The starting design was a 65-residue helical minibinder that laid its first two helices against a largely helical surface of its target, Type II secretion system protein H from a Gemmatimonadaceae bacterium.

Target sequence, possibly a single domain of the protein: MAIIGLLTAISAPRASAFLDGIAVQGASSDAFAIFSSARNAAVNGAAQATVEIDTLRVTMTARLKTDTILKRELGRVHDVKLSTSRPSITFSASGMGYGAGNLTLVIRRGRAVDSLFVSRLGRVRH

Starting binder sequence: DNKEEEQFKKVAYEFYIELKKQREYSGPSKERIRKMMRQFEDFLEEQGASKEEIEDIKKFLDELL

A model of the two together, with the target as the first chain:
């Protein structure tokens, strides 16, 4: 009984950690796409685009002016949590960040963590 | 042996559920899907799965997808 339970427990923690990593990667890819889409929309539409990060509802929303162009419910889909240095970032028509400077987004599930960085020049990187 | 196979199949099903959720909601590229599948294969190798077992698990996943 105890030996069988031990072997299963050892395998189960590694499987959970692996799946947490896969989920964080998916959420990170979605977040990257939202920042990129907002920036591209700002350039193509010659207008401001804003990405709003809601850490309570665990969502990210991109808007061109007042129109929502993309929304992702990262918490519902990926079971992740979000932390952010700023609640939003706005891209100008030049594609550069407007106002408050850079933004750091941290995406977590279990022990899996990934970070995205948005520079004042509008560049998104890990 | 049989218990290890059952554990790998259980993990494969949980991976399939996660992959299905991402495909249905996020619409990832085929390249990202291939990367996820490779990561799963590497994980199985790290857990001691043989190449034959990995191929059997991949066939199991293909039947679900």
């Amino acid at each position: 009984m105890a030996i069988i339970g031990l072997l299963t427990a050892i395998s189960a923690p590694r499987a959970s950690a692996f799946l947490d990593g896969i989920a964080v990667q998916g959420a990170s890819s979605d977040a990257f796409a939202i920042f990129s889409s907002a920036r591209n929309a700002a350039v193509n539409g010659a207008a401001q685009a804003t990405v709003e990060i809601d850490t309570l509802r665990v969502t990210m929303t991109a808007r061109l002016k007042t129109d929502t162009i993309l929304k992702r419910e990262l918490g519902r889909v990926h079971d992740v949590k979000l932390s952010t240095s700023r609640p939003s970032i706005t891209f100008s028509a030049s594609g550069m960040g407007y106002g408050a400077g850079n933004l750091t987004l941290v995406i977590r599930r279990g022990r899996a963590v990934d970070s995205l960085f948005v520079s004042r020049l509008g560049r998104v990187r890990h | 042996d049989n218990k290890e196979e059952e554990q790998f199949k259980k993990v494969a099903y949980e991976f399939y559920i996660e992959l299905k959720k991402q495909r249905e909601y996020s619409g990832p590229s085929k390249e990202r899907i291939r990367k996820m599948m490779r990561q799963f294969e590497d994980f199985l190798e790290e857990q001691g799965a043989s190449k034959e077992e990995i191929e059997d698990i991949k066939k199991f996943l293909d039947e679900l997808l």

All structures here were generated by computer, and their effects on binding were predicted rather than measured.

At the centre, binder F15, F40 and F43 gathered around target F18, while binder F15 and Q39 met target I22. Along helix 1, binder V11 and E14 rested on target A15 and L19, and binder E18 formed a salt bridge with target R109. Farther along, binder K21, Q22 and Y25 reached the patch around target R72, V77 and H78. Hydrogen bonds joined binder S26, R32 and Q39 to target D30, S29 and Q25, respectively.

## Trial 1: Q47E

Q47E, in binder helix 2, was predicted to improve binding. The glutamine had only grazed target S11 and R14. Glutamate, similar in size but negatively charged, formed a salt bridge with target R14, lay against target I10 and hydrogen-bonded to the backbone of target S11. The charge pairing probably secured this loose edge of the interface. The variant became the running best.

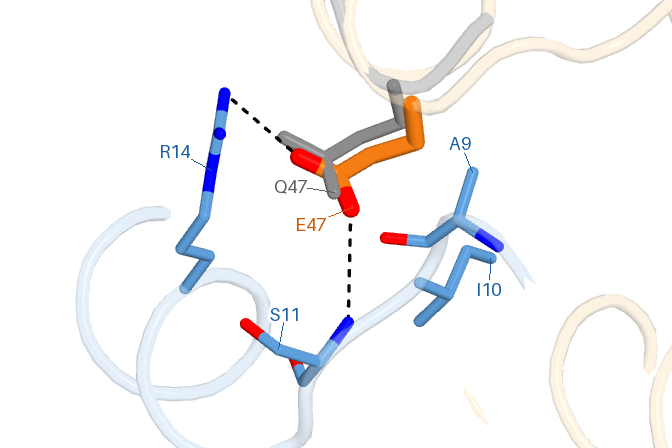
Q47E beside target I10, S11 and R14, with the old side chain in gray, the new one in orange and target residues in blue. Throughout, dashed lines are the polar contacts of just the one model drawn; the description keeps to bonds found in a majority of the models.

## Trial 2: F15L/E18S

With F15L/E18S in helix 1, the modelled interface deteriorated. In the running best, binder F15 leaned on target F18 and L19, whereas the smaller leucine scarcely reached target L19 and I22. Serine gave up the salt bridge to target R109, and hydrogen bonds farther along the helix disappeared. Lost bulk at the centre was a plausible cause, although the two mutations were not tested separately.

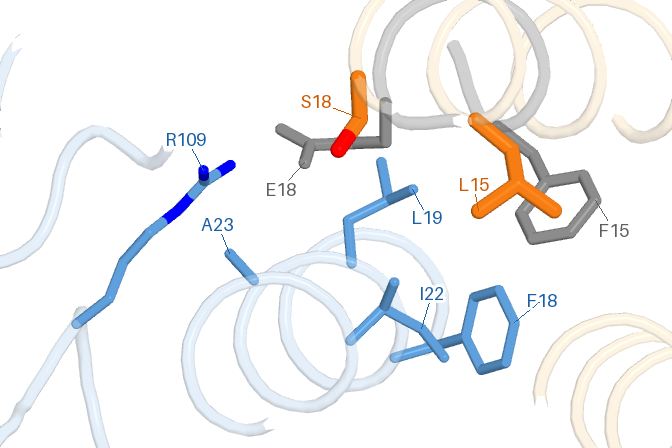
F15L/E18S with target F18, L19, I22, A23 and R109.

## Trial 3: E18A/Q39V

E18A/Q39V was predicted to impair binding severely. Alanine could not keep binder E18's salt bridge to target R109. In helix 2, binder Q39 had touched target F18 and I22 and hydrogen-bonded to target Q25, a bond that valine's side chain cannot make. The variant could not be placed reliably on the target, so these losses were inferred from chemistry.

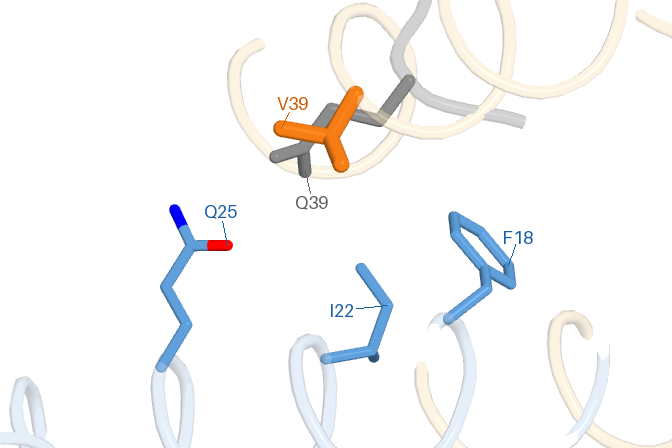
Q39V with target F18, I22 and Q25.

## Trial 4: K21E

The charge reversal K21E in helix 1 made the modelled interface worse. Binder K21 sat near the likewise positive target R109, so an acid might have seemed a better match. But the lysine also donated a hydrogen bond to the backbone of target V77, which glutamate merely brushed. Binder E18 also traded its bridge to target R109 for a hydrogen bond to target H78. These changes apparently outweighed any relief of repulsion.

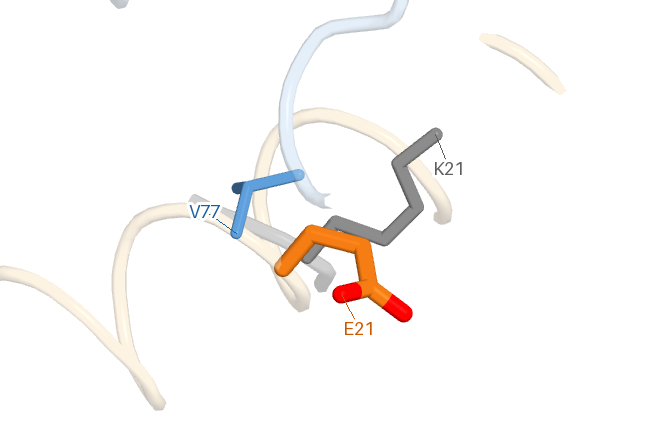
K21E beside target V77.

## Trial 5: Q7M/F15S/K21F

Predicted binding fell sharply with Q7M/F15S/K21F, all in helix 1. Binder Q7 had been only marginally in touch with target I10, but binder F15 had covered target F18 and L19, and binder K21 had bonded to the target backbone. No dependable pose emerged. Replacing a central aromatic ring with a small polar group was a likely contributor, though its share was unknown.

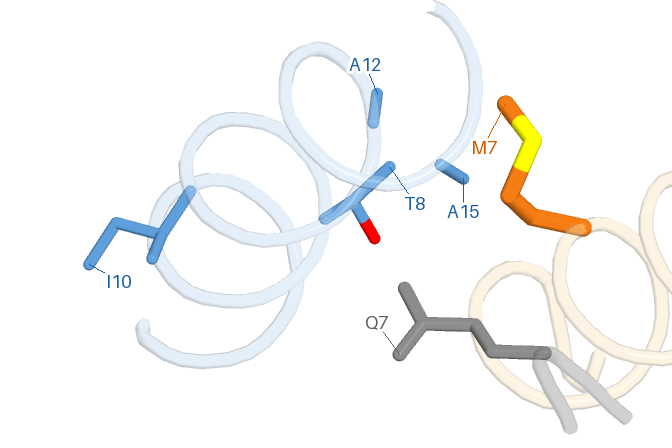
Q7M with target T8, I10, A12 and A15.

## Trial 6: K21I/Y25D/F43M

Under K21I/Y25D/F43M, the modelled interface deteriorated greatly. Isoleucine touched target V77 and H78 without lysine's hydrogen bond. Binder Y25 had lain across target R72 and V77; aspartate formed a salt bridge with that arginine but brought negative charge close to target D30. In helix 2, methionine kept contact with target R14 and F18. The binder shifted, gaining contacts near its N-terminus while losing those of its E18 and Q22, so no single cause stood out.

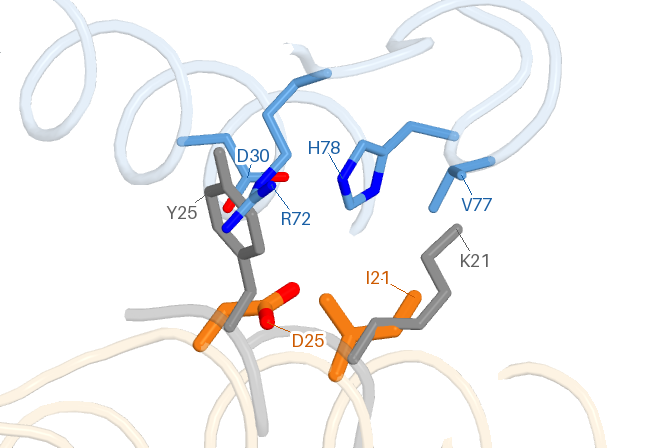
Y25D and K21I with target D30, R72, V77 and H78, the old binder superimposed on the new pose.

## Trial 7: Y25F

Y25F, which removed just a hydroxyl group from helix 1, was predicted to impair binding. The ring still lay on target R72 and V77 and also met target D30 and L74, but the hydrogen bond to the backbone of target E73 was gone. This suggested that the hydroxyl was worth more than extra packing in these partly polar surroundings.

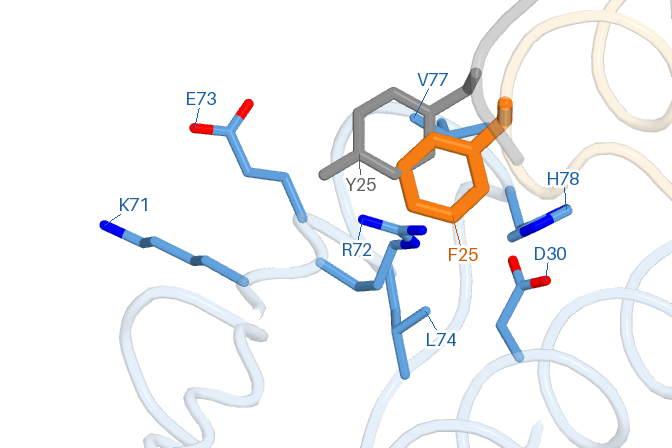
Y25F among target D30, R72, E73, L74 and V77.

## Trial 8: E18Q/F43R/E47K

E18Q/F43R/E47K brought a large loss in predicted binding. It removed the acids paired with target R109 and R14, and put positive side chains at binder positions 43 and 47, both previously against target R14. Repulsion from that arginine was a reasonable explanation, but the placement was too uncertain to show it.

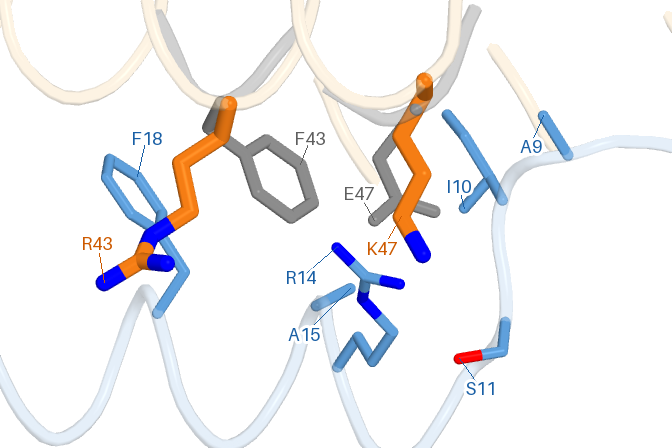
E47K and F43R with target I10, S11, R14, A15 and F18, the variant superimposed on the earlier design's pose.

## Trial 9: K21G

On its own, K21G caused the modelled interface to deteriorate markedly. Glycine lost the bond to the backbone of target V77 and made no lasting contact in its place. Neighbouring binder Q22 also let go of target I22 and H78. Glycine tends to destabilize helices, which may explain why it cost more than glutamate had at this position.

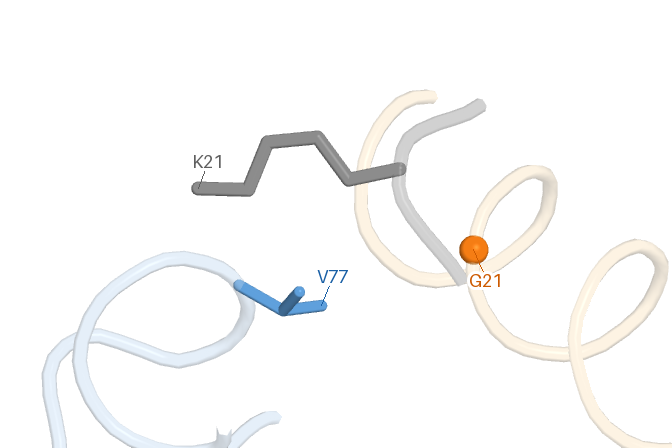
K21G beside target V77.

## Trial 10: Y25I/E46Q

Y25I/E46Q was predicted to impair binding substantially. Isoleucine stayed against target R72 and V77, and its backbone bonded to that arginine, but tyrosine's bond to target E73 was lost. The pose moved, and binder E18 parted from target R109. In helix 2, E46Q removed only a faint contact with target R14. The tyrosine loss seemed the likelier cause, given the result of Y25F.

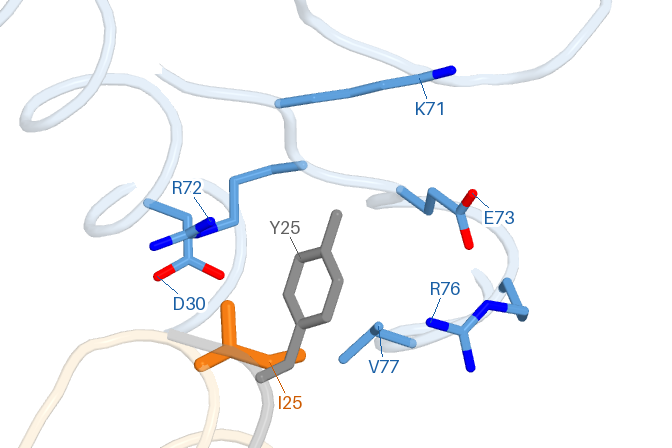
Y25I with target D30, R72, E73 and V77.

## Trial 11: K35L/F40Y

The helix 2 pair K35L/F40Y left predicted binding much weaker. Binder K35 had hardly reached target Q25, while binder F40 had sat against target F18. A hydroxyl may have been hard to accommodate in that hydrophobic cluster, but without a trustworthy pose the contacts could not settle the cause.

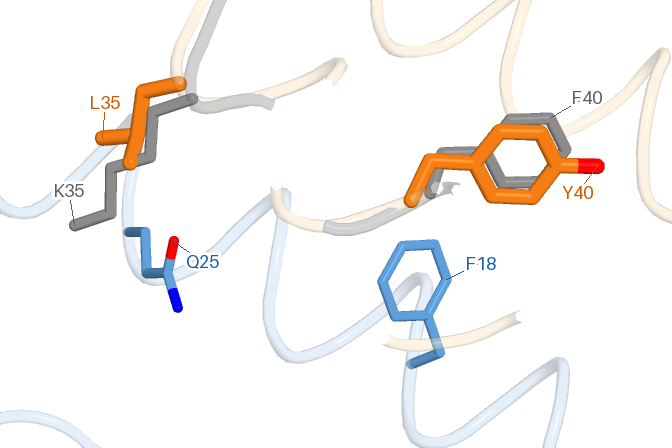
F40Y and K35L with target F18 and Q25.

## Trial 12: E4Q/Y25E/R32L

The modelled interface deteriorated with E4Q/Y25E/R32L. Binder positions 4 and 32 loosened their contacts with target T8 and Q25, respectively. Glutamate at binder position 25 kept the packing against target R72 and V77 and added a salt bridge to the arginine, yet it approached target D30, as aspartate had. The binder shifted, and its Q39 came off target F18 and I22. The new bridge was apparently too little compensation.

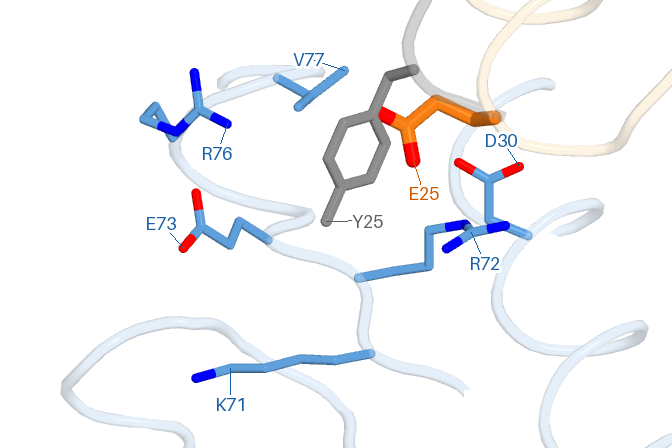
Y25E with target D30, R72, E73 and V77.

## Trial 13: R32P/E47K

R32P/E47K was predicted to impair binding heavily, and no reliable arrangement of the complex was found. Proline, replacing an arginine that had rested on target Q25, could have distorted binder helix 2. Lysine again put positive charge where glutamate had paired with target R14. Either might have been responsible, and the running best still carried Q47E alone.

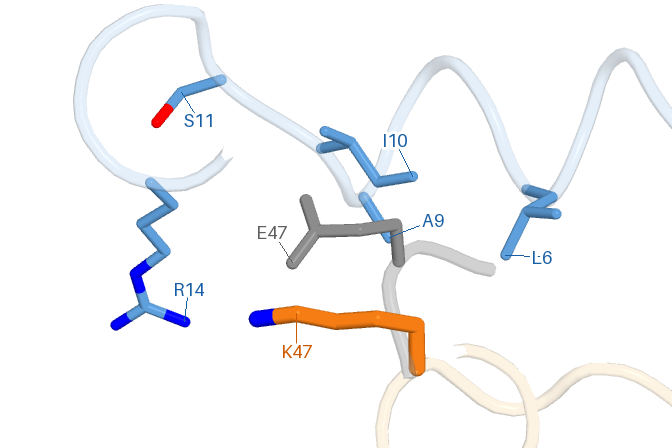
E47K with target L6, I10, S11 and R14.

## Trial 14: E18M/M36F

With E18M/M36F, the modelled interface improved. Methionine in helix 1 gave up the salt bridge to target R109 and lay along target L19, I22 and A23. In helix 2, binder M36 had touched target I22, and phenylalanine extended that contact to target Q25 and G26. Binder R32 gained a salt bridge to target D30, although binder K21 and Q22 lost their bonds to the backbone of target V77 and I22, and binder Y25 left target R72.

Broader hydrophobic coverage probably paid for these losses. Serine, alanine and glutamine, tried earlier at binder position 18, offered less nonpolar surface, though none was tested alone. Both mutations were carried forward.

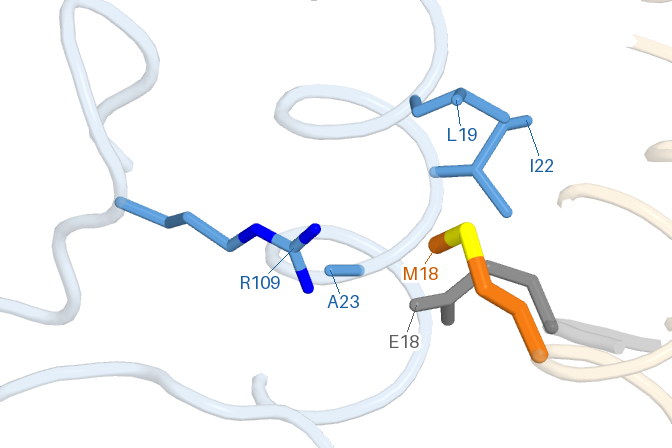
E18M with target L19, I22, A23 and R109.

## Trial 15: Q22M/F43Y/K58M

Adding Q22M/F43Y/K58M was predicted to improve binding. Binder Q22 had been touching target H78, and methionine kept that contact while reaching target I22 and G26. Tyrosine at binder position 43 met target R14, A15 and F18, as phenylalanine had. Binder position 58, in helix 3, had no consistent target contact before or after.

Some contacts lapsed, including the bridge from binder R32 to target D30. The added packing around target I22 was the most visible explanation for the gain, but Q22M was not isolated. All three mutations entered the running best.

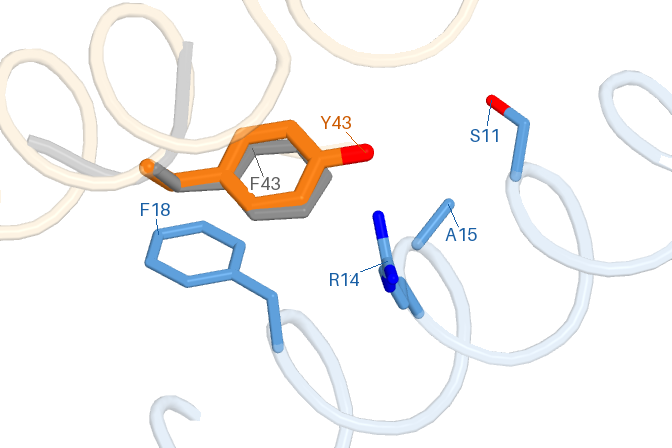
F43Y with target S11, R14, A15 and F18.

## Trial 16: F15I/F36E

A steep drop in predicted binding followed F15I/F36E. Binder F15 had covered target F18 and I22, and binder F36 had covered target I22 and Q25. The variant had no well-defined pose. Removing both rings and introducing a charge beside target I22 presumably undermined the hydrophobic centre.

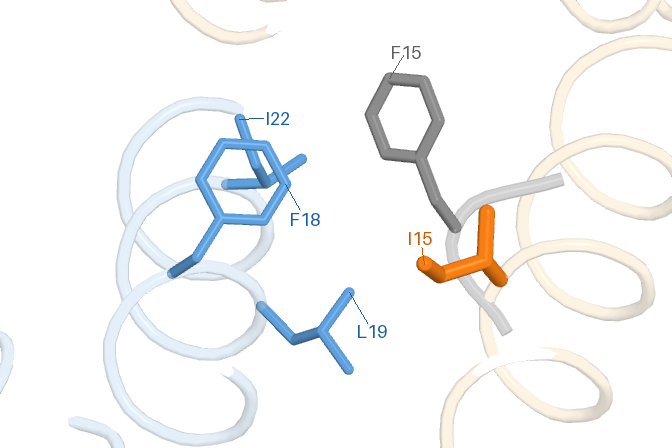
F15I with target F18, L19 and I22, the variant superimposed on the earlier design's pose.

## Trial 17: V11S/E14K/K21R

The modelled interface deteriorated severely with V11S/E14K/K21R in helix 1. Binder V11 and E14 had rested on target A15 and L19, while binder K21 had touched target V77 and bonded to the backbone of target R76. None of the replacements held a stable contact. Even arginine, which preserved the charge, did not reproduce lysine's role in this combination.

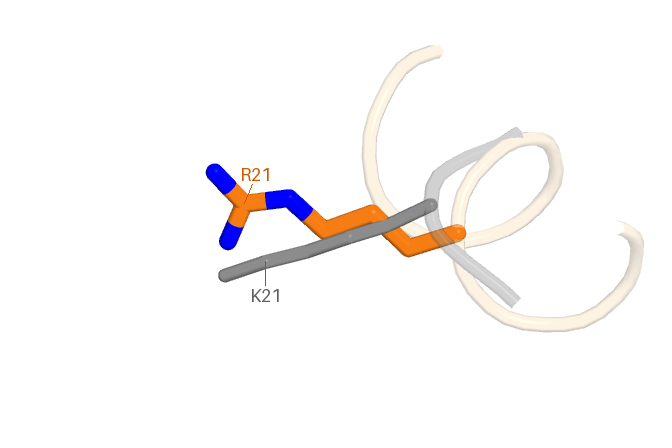
K21R, with the old binder superimposed on the new pose and no target residue near enough to be drawn.

## The final design

The best design overall came from trial 15 and carried E18M/Q22M/M36F/F43Y/Q47E/K58M. It was predicted to bind far better than the starting design, and its interface was modelled with confidence.

Final binder sequence: DNKEEEQFKKVAYEFYIMLKKMREYSGPSKERIRKFMRQFEDYLEEEGASKEEIEDIMKFLDELL

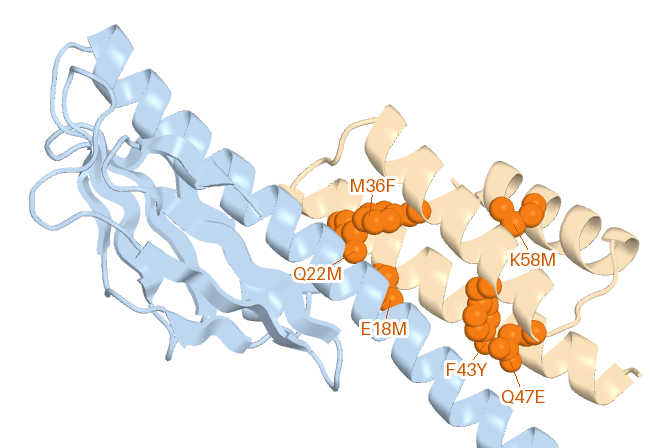
The whole final complex, with the target in pale blue, the binder in pale orange and side chains that differ from the start as orange spheres.

## What this target wants from a binder

The predictions favored generous hydrophobic coverage of the target helix bearing A15, F18, L19, I22 and A23. Aromatic rings at binder positions 15, 40 and 43 surrounded target F18, while binder M18, M22 and F36 closed around target I22. Binder V11 and E14 extended this surface, and binder Q39 combined packing with a hydrogen bond to target Q25. These preferences came from combined mutations, so they describe the patch more securely than any one residue.

At the edges, single mutations gave clearer evidence for specific polar groups. The predictions favored glutamate over glutamine at binder position 47, opposite target R14, and lysine over glutamate or glycine at binder position 21, within reach of the target backbone. They also preferred tyrosine to phenylalanine at binder position 25, although in the final model it retained only its packing on target V77, with binder S26 meeting target D30 and R72.

The changes to avoid, by these predictions, were smaller side chains at binder position 15, positive charge facing target R14, acids near target D30 or I22, and glycine or proline in the contacting helices. An added salt bridge did not guarantee better predicted binding, and giving one up was acceptable when broader nonpolar packing came with it.